# Mutating a nanobody against a PA14 domain

The target is a PA14 domain-containing protein from Cyanobacteriota, possibly just one domain of it: MSKIWGDKDGEGPPELGGNIGNFSVRLHAKRFLQEGRYVFNVFADDRSRVRVDGKEIISAWKVGSFQQNGSILLQQGWHNIEVDYMNDNFNAYIKLNWKKIP

The starting binder is a 121-residue nanobody: EVQLVESGGGLVQAGGFLRLSCELRGSISGPYLLAWFRQAPGKEREFVAGMGDISLYSEFVKGRFTISRDNAKSTVYLQMSSLKPEDTAIYFCARLYNDGGITLNLRDVYWGRGTQVTVSS

Predicted structure:
């Protein structure tokens, strides 16, 4: 049995516990980036949500939404990247990358 | 042949500190992330923190644990602070494929044997 969370602002995965075969996590990372416009691309099996500096730029919170992108204009400095991820089993996969565009 | 060798576990009082080490021995091709997962009795393994090109932290342990890497780079450390009885678990080192950005690939993981952390009240 799977548990689905997170259609509303501030709603995150349950603590942890893929107790019903689920794997879910809210990841935090920091990255120093130069000033510019960035495209973030996610590939995830299944659900993902990406925030940069608290702004949600990707919402792929639907089973079967494997790939999405979003962009944001950033100033030079340290930026917070948050990723919500949920999969119905432990065979989980998510990949998020980003690139500055001209 | 790839080995992950954990060390640094033990018994500690609540509020205390521990530093876990994970050494990757052997050759492994391609880019990778070394990560810590933990598993309490009767619960599933959960992601704690990982280090590749950048540091990744789960929401639950952010702020209390810090992951770092030796410059020579076959070893990562998990500095654990403000430990709580709820942190009691076997801590497993894991090697995951990671070719940049933020990647968690649980389909192809090399697991260590684990090191016990016990936090008493």
């Amino acid at each position: 049995m799977s548990k689905i969370w997170g259609d509303k602002d501030g709603e995150g995965p349950p603590e942890l516990g893929g107790n019903i075969g689920n794997f879910s996590v809210r990841l935090h990372a920091k990255r120093f980036l130069q000033e510019g416009r960035y495209v973030f691309n996610v590939f995830a099996d299944d659900r993902s949500r990406v925030r940069v500096d608290g702004k949600e730029i990707i919402s792929a919170w639907k089973v079967g939404s494997f790939q999405q992108n979003g962009s944001i204009l950033l100033q030079q400095g340290w930026h917070n990247i948050e990723v919500d991820y949920m999969n119905d089993n432990f065979n989980a996969y998510i990949k998020l990358n980003w690139k500055k565009i001209p | 042949e790839v080995q992950l060798v954990e060390s640094g576990g033990g018994l500690v009082q609540a509020g205390g500190f521990l530093r876990l080490s994970c050494e990757l021995r052997g050759s492994i091709s391609g880019p990778y992330l070394l990560a810590w997962f933990r598993q309490a009795p009767g619960k599933e393994r959960e992601f704690v923190a990982g280090m590749g090109d950048i540091s990744l932290y789960s929401e639950f342990v952010k702020g209390r644990f810090t992951i770092s890497r030796d410059n020579a780079k076959s070893t990562v450390y998990l500095q654990m602070s403000s430990l709580k009885p709820e942190d009691t678990a076997i801590y497993f080192c894991a090697r995951l494929y990671n070719d940049g950005g933020i990647t968690l690939n649980l389909r192809d993981v090399y697991w260590g044997r684990g090191t016990q952390v016990t936090v008493s009240s």

The site is mostly β-strand, covering target residues N22 to R31 and Y93 to W98, with the adjoining loop, D45 and I81. The binder's CDR2 pairs backbone to backbone with target R26 and H28, and its CDR3 does the same with target A92, I94 and L96. Between them, binder framework residue F47 rests on target F23, V25 and L27.

All structures here are predictions, and every binding outcome is computed from them rather than measured. Numbering runs sequentially along each chain, with no antibody scheme. Each round mutates the best binder so far, the template, and is compared with it.

## Round 1: T103D

T103D is computed to be strongly unfavorable. This CDR3 threonine lies against target K95, so an aspartate might seem a natural partner, yet the mutant has no reliable placement on the target. Both neighbors of T103 make strand-like hydrogen bonds, and a β-branched threonine probably supports that extended backbone better than aspartate does. The starting design remains the template.

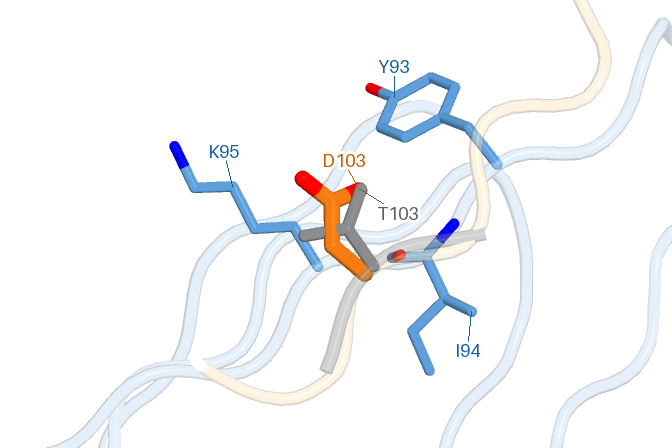
T103D beside target Y93, I94 and K95, with the old side chain gray, the new one orange and target residues blue. These views use one predicted model apiece and draw its polar contacts as dashes; the text goes by what most predictions agree on, which may be fewer bonds.

## Round 2: S58A

With S58A in CDR2, predicted affinity is essentially unchanged. Serine and alanine both only graze target V25, R26 and H28, so the hydroxyl seems dispensable. The binder shifts, gaining framework contacts with target L16, N22 and F23 while its R107 loses a hydrogen bond to target N91. The mutation is not kept.

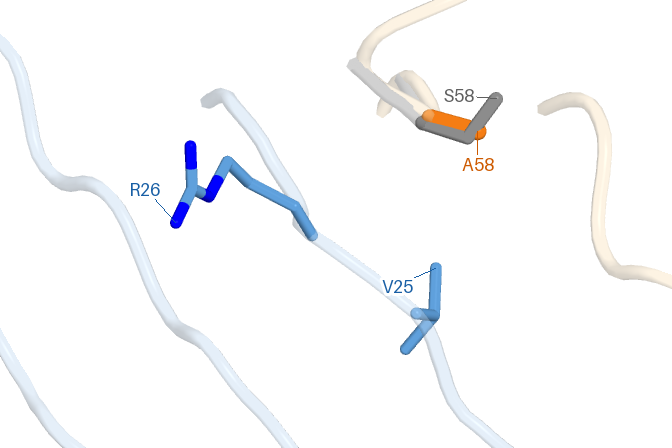
S58A near target V25 and R26, with the old binder overlaid on the new pose.

## Round 3: G100M and L104E

Predicted binding is far weaker with G100M and L104E, both in CDR3. In the template, G100 just brushes target L96, while L104 sits on target L27 and pairs with the I94 backbone. The mutant finds no convincing pose. Burying a carboxylate on this hydrophobic patch is a likely cost, though replacing the flexible glycine could also matter. Both are discarded.

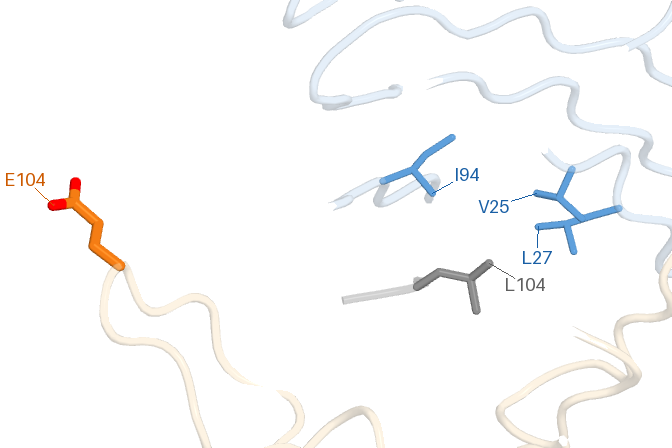
L104E near target V25, L27 and I94, with the variant overlaid on the earlier pose.

## Round 4: L34I and I54P

Predicted affinity rises with L34I and I54P. Position 34, in CDR1, makes no lasting target contact with either side chain. In CDR2, I54 leaned on target R31, whereas proline sits against A29. The pose adjusts, binder D53 forms a salt bridge with target R31, and binder T103 reaches target Y93. Proline may stiffen the loop and leave the arginine accessible to the aspartate, but this round cannot separate the two mutations. Both enter the template.

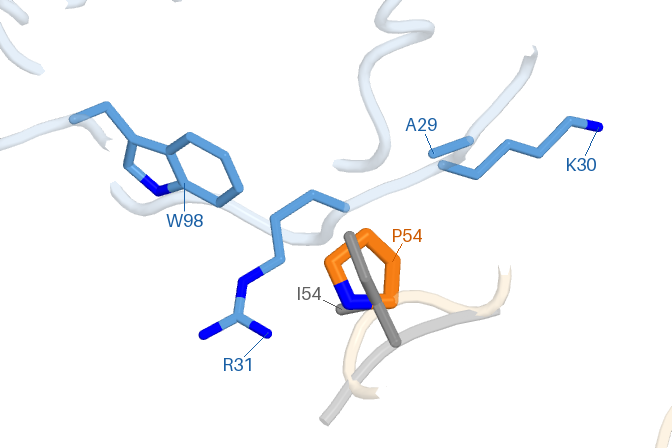
I54P with target A29, K30, R31 and W98.

## Round 5: P54I and R107K

The pair P54I and R107K is computed to be unfavorable. Isoleucine returns to target R31, and the binder's D53 salt bridge disappears. In CDR3, R107 had a salt bridge with target D45, a hydrogen bond to the N91 backbone, and packing against N91 and Y93. Lysine retains only the N91 packing, presumably because one amine cannot replace the broad guanidinium group. The shifted binder also loses its K62 and T103 contacts with target H28 and Y93, respectively. Either mutation could be responsible, and neither is kept.

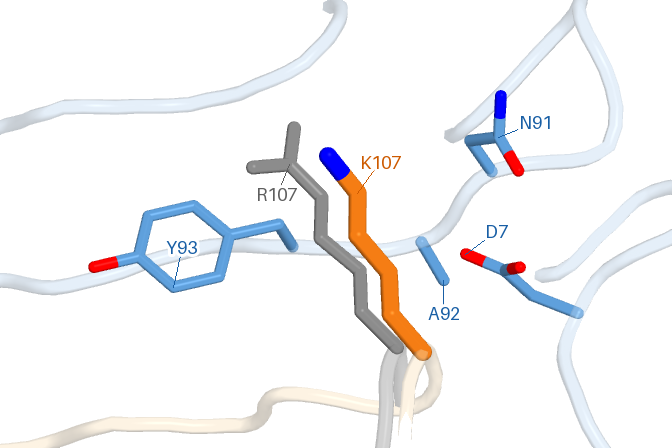
R107K near target D7, N91, A92 and Y93, with the old binder overlaid on the new pose.

## Round 6: D99N and T103R

With D99N and T103R in CDR3, predicted affinity falls steeply. The template's D99 forms a salt bridge with target K95, and its T103 touches target Y93. The mutant cannot be placed with confidence. Removing a negative charge and adding a positive one near that lysine plausibly creates repulsion, and the strand again loses its threonine. The template stands.

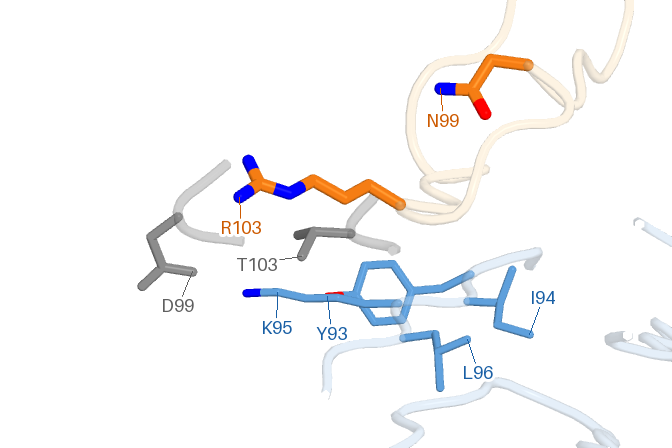
T103R and D99N beside target Y93, I94, K95 and L96.

## Round 7: G100W and L104Y

G100W and L104Y together make predicted binding much weaker. G100 only skims target K95, while L104 nestles against target F23 and L27 and hydrogen-bonds to the I94 backbone. No dependable complex emerges with the two aromatics, which may simply be too bulky. As in round 3, these positions change together, so the cost cannot be assigned to one. Both mutations are dropped.

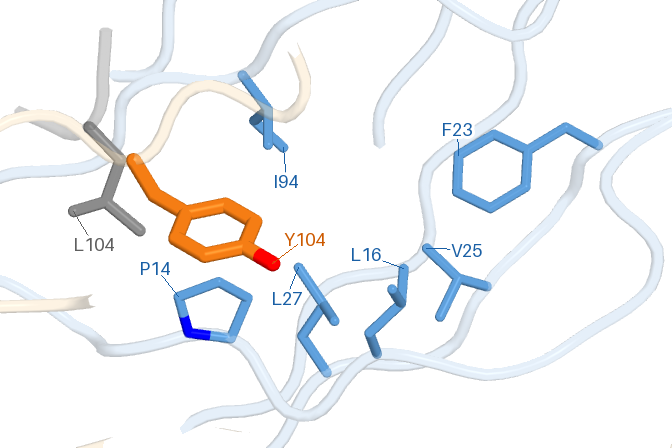
L104Y among target P14, L16, F23, V25, L27 and I94.

## Round 8: D53Q and Y57N

The CDR2 mutations D53Q and Y57N are computed to be highly unfavorable, and the binder's position becomes uncertain. Glutamine lacks the charge that D53 offers target R31. Y57 bonds to target H28 through its backbone, which asparagine could also do in principle, so any cost there may come from altered loop shape. Neither is carried forward.

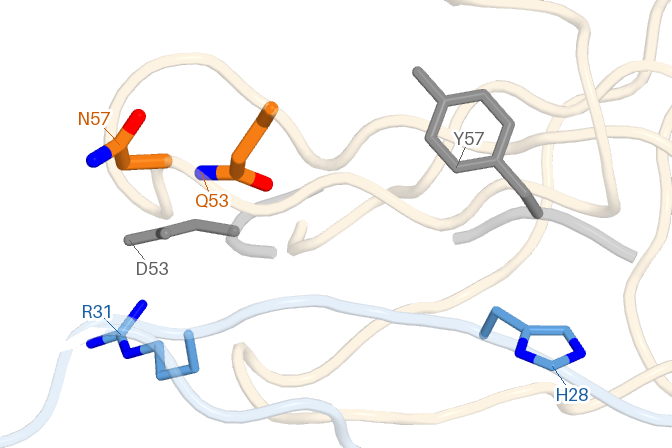
Y57N and D53Q near target H28 and R31, with the variant overlaid on the earlier pose.

## Round 9: R107S

Predicted affinity drops sharply with R107S alone, and no well-defined pose remains. Serine has neither the charge to pair with target D45 nor the length to span N91 and Y93. The lysine variant of round 5 at least held a pose, suggesting that a long, positive side chain anchors this end of CDR3. The template keeps R107.

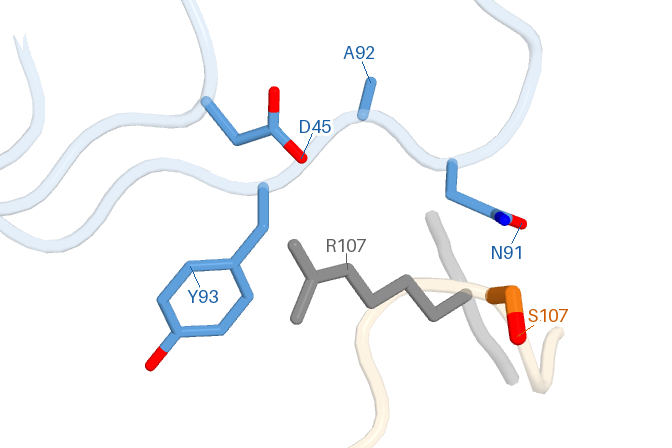
R107S near target D45, N91, A92 and Y93, with the variant overlaid on the earlier pose.

## Round 10: L33M

L33M in CDR1 gives stronger predicted binding. Neither side chain touches the target consistently. Elsewhere, binder L106 and W111 pick up contacts with target F90, while binder T103 leaves target Y93. Methionine may change how the binder's loops pack together, but the contacts offer no direct explanation. M33 joins the template.

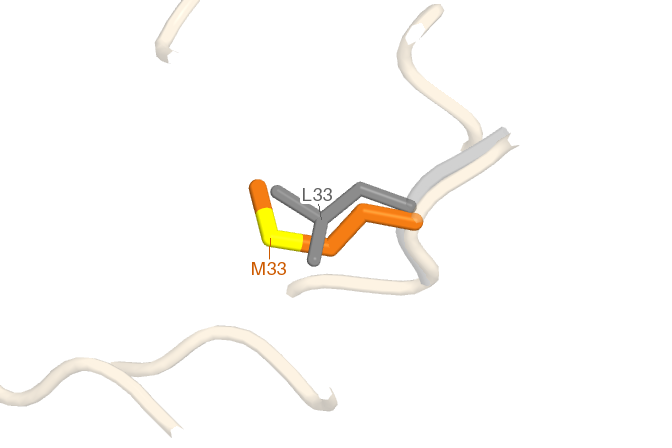
L33M, with no target residue close enough to be drawn.

## Round 11: S58V

Predicted binding weakens greatly with S58V. Valine packs against target V25 and L27, where serine made only glancing contact, but the binder moves. Its S55 gains a backbone bond to target K30 and its Y57 leans on H28, while its F47, P54 and E59 lose packing on target L27, A29 and R26, respectively. Since alanine was tolerated, the likely problem is size, with valine acting as a wedge. Serine stays.

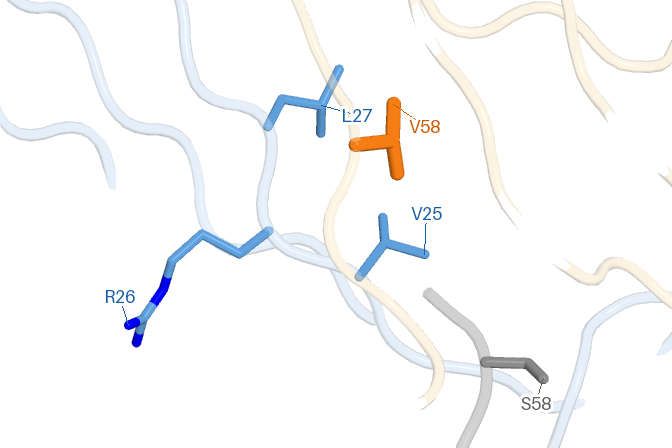
S58V near target V25, R26 and L27, with the old binder overlaid on the new pose.

## Round 12: Y57I and L106A

Combining Y57I and L106A is computed to be very unfavorable, leaving no credible pose. Y57 in CDR2 pairs with the backbone of target H28. L106 in CDR3 pairs with that of target A92 and packs against F23, F90 and A92. Alanine would leave much of this hydrophobic surface uncovered, though both paired segments are disturbed at once and either could be decisive. The template is unchanged.

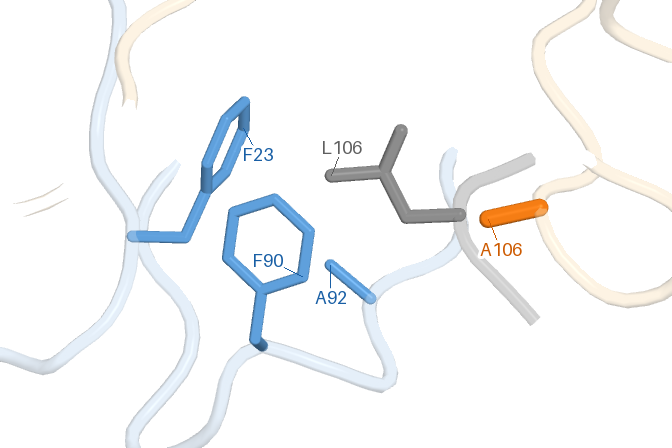
L106A near target F23, F90 and A92, with the variant overlaid on the earlier pose.

## Round 13: D53G

With D53G, predicted affinity falls a long way, and the binder no longer docks reliably. Glycine cannot form the salt bridge with target R31. Other designs hold a pose without that bridge, however, so added flexibility in CDR2 probably contributes too. D53 is retained.

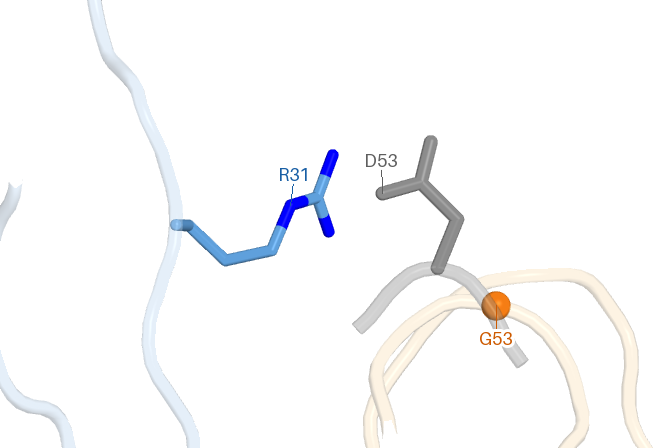
D53G beside target R31.

## Round 14: I34L and P54I

Predicted binding is weaker with I34L and P54I, which undo round 4 while keeping M33. Position 34 still has no stable target contact. Position 54 moves from target A29 back to R31, and the binder's D53 salt bridge is lost, as though isoleucine and aspartate compete for the arginine. I34 and P54 remain in the template.

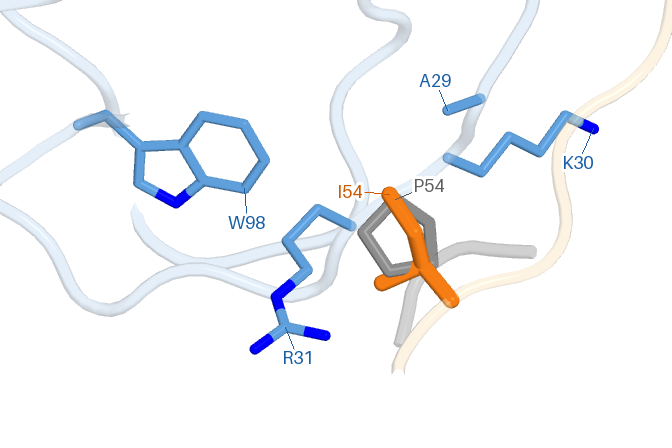
P54I with target A29, K30, R31 and W98.

## Round 15: P54I and S55A

Predicted affinity falls with P54I and S55A in CDR2. Serine and alanine at 55 both sit only loosely near target H28 and A29, with alanine also brushing K30. Isoleucine again occupies target R31 at the expense of the D53 bridge, and binder T103 and L104 lose packing on target K95 and I94. P54I is never tested alone, but all three pairs containing it lose the bridge and predicted affinity, which points toward proline. Both mutations are set aside.

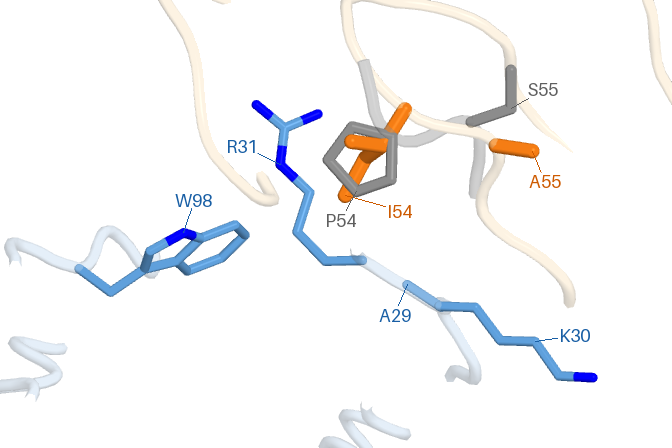
P54I and S55A near target A29, K30, R31 and W98.

## Round 16: G101Q

G101Q in CDR3 is computed to be favorable. Glycine hardly reached target L96 and W98. Glutamine pairs with the L96 backbone, hydrogen-bonds from its own backbone to N97, donates or accepts another at the W98 backbone, and packs against N97 and W98. Binder D99 now hydrogen-bonds to and packs on target Y93, although binder L104 loses packing on target L27 and I94, and W111 leaves target F90. Extending the paired strand apparently outweighs those losses. Q101 is kept.

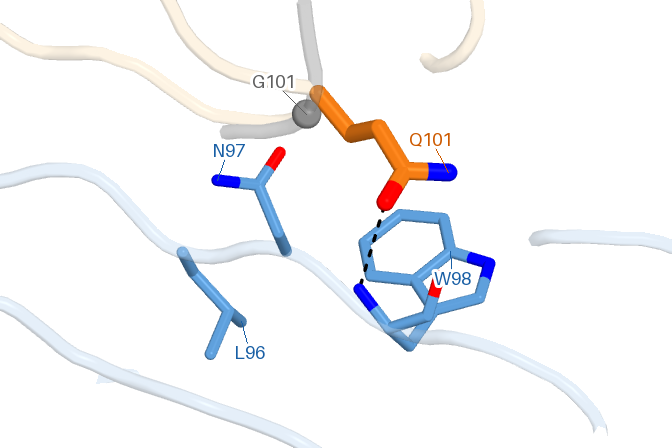
G101Q alongside target L96, N97 and W98.

## The resulting design

The best design carries L33M, L34I, I54P and G101Q. Its interface is confidently modelled, and its predicted binding is far stronger than that of the starting nanobody.

Its sequence is: EVQLVESGGGLVQAGGFLRLSCELRGSISGPYMIAWFRQAPGKEREFVAGMGDPSLYSEFVKGRFTISRDNAKSTVYLQMSSLKPEDTAIYFCARLYNDGQITLNLRDVYWGRGTQVTVSS

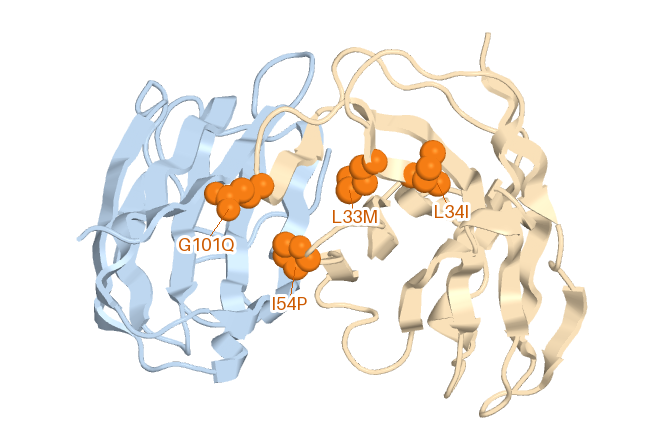
The final complex, with the target pale blue, the binder pale orange and side chains that differ from the start as orange spheres.

## What this target wants from a binder

The predictions favor backbone pairing along two target segments: binder Y57 and E59 against H28 and R26, and binder Q101, I102, L104 and L106 against the stretch from A92 to L96. Threonine at binder position 103 seems to support this geometry, while glutamine at 101 extends the contact to target N97 and W98.

Between those segments, the models favor hydrophobic side chains, with binder F47 covering target F23, V25 and L27, and leucines at 104 and 106 meeting F23. At the edges they favor complementary charges: binder R107 for target D45, and binder D53, with proline beside it, for target R31. Binder M33 and I34 also belong to the preferred design, though any effect appears indirect.

The predictions argue against valine at binder position 58, where small serine or alanine fits, and against aspartate at 103, serine at 107 or glycine at 53. With less certainty, because the mutations came in pairs, they also discourage isoleucine at 54, replacing Y57, shortening L106, adding positive charge near target K95, and putting bulky or charged side chains at 100 and 104.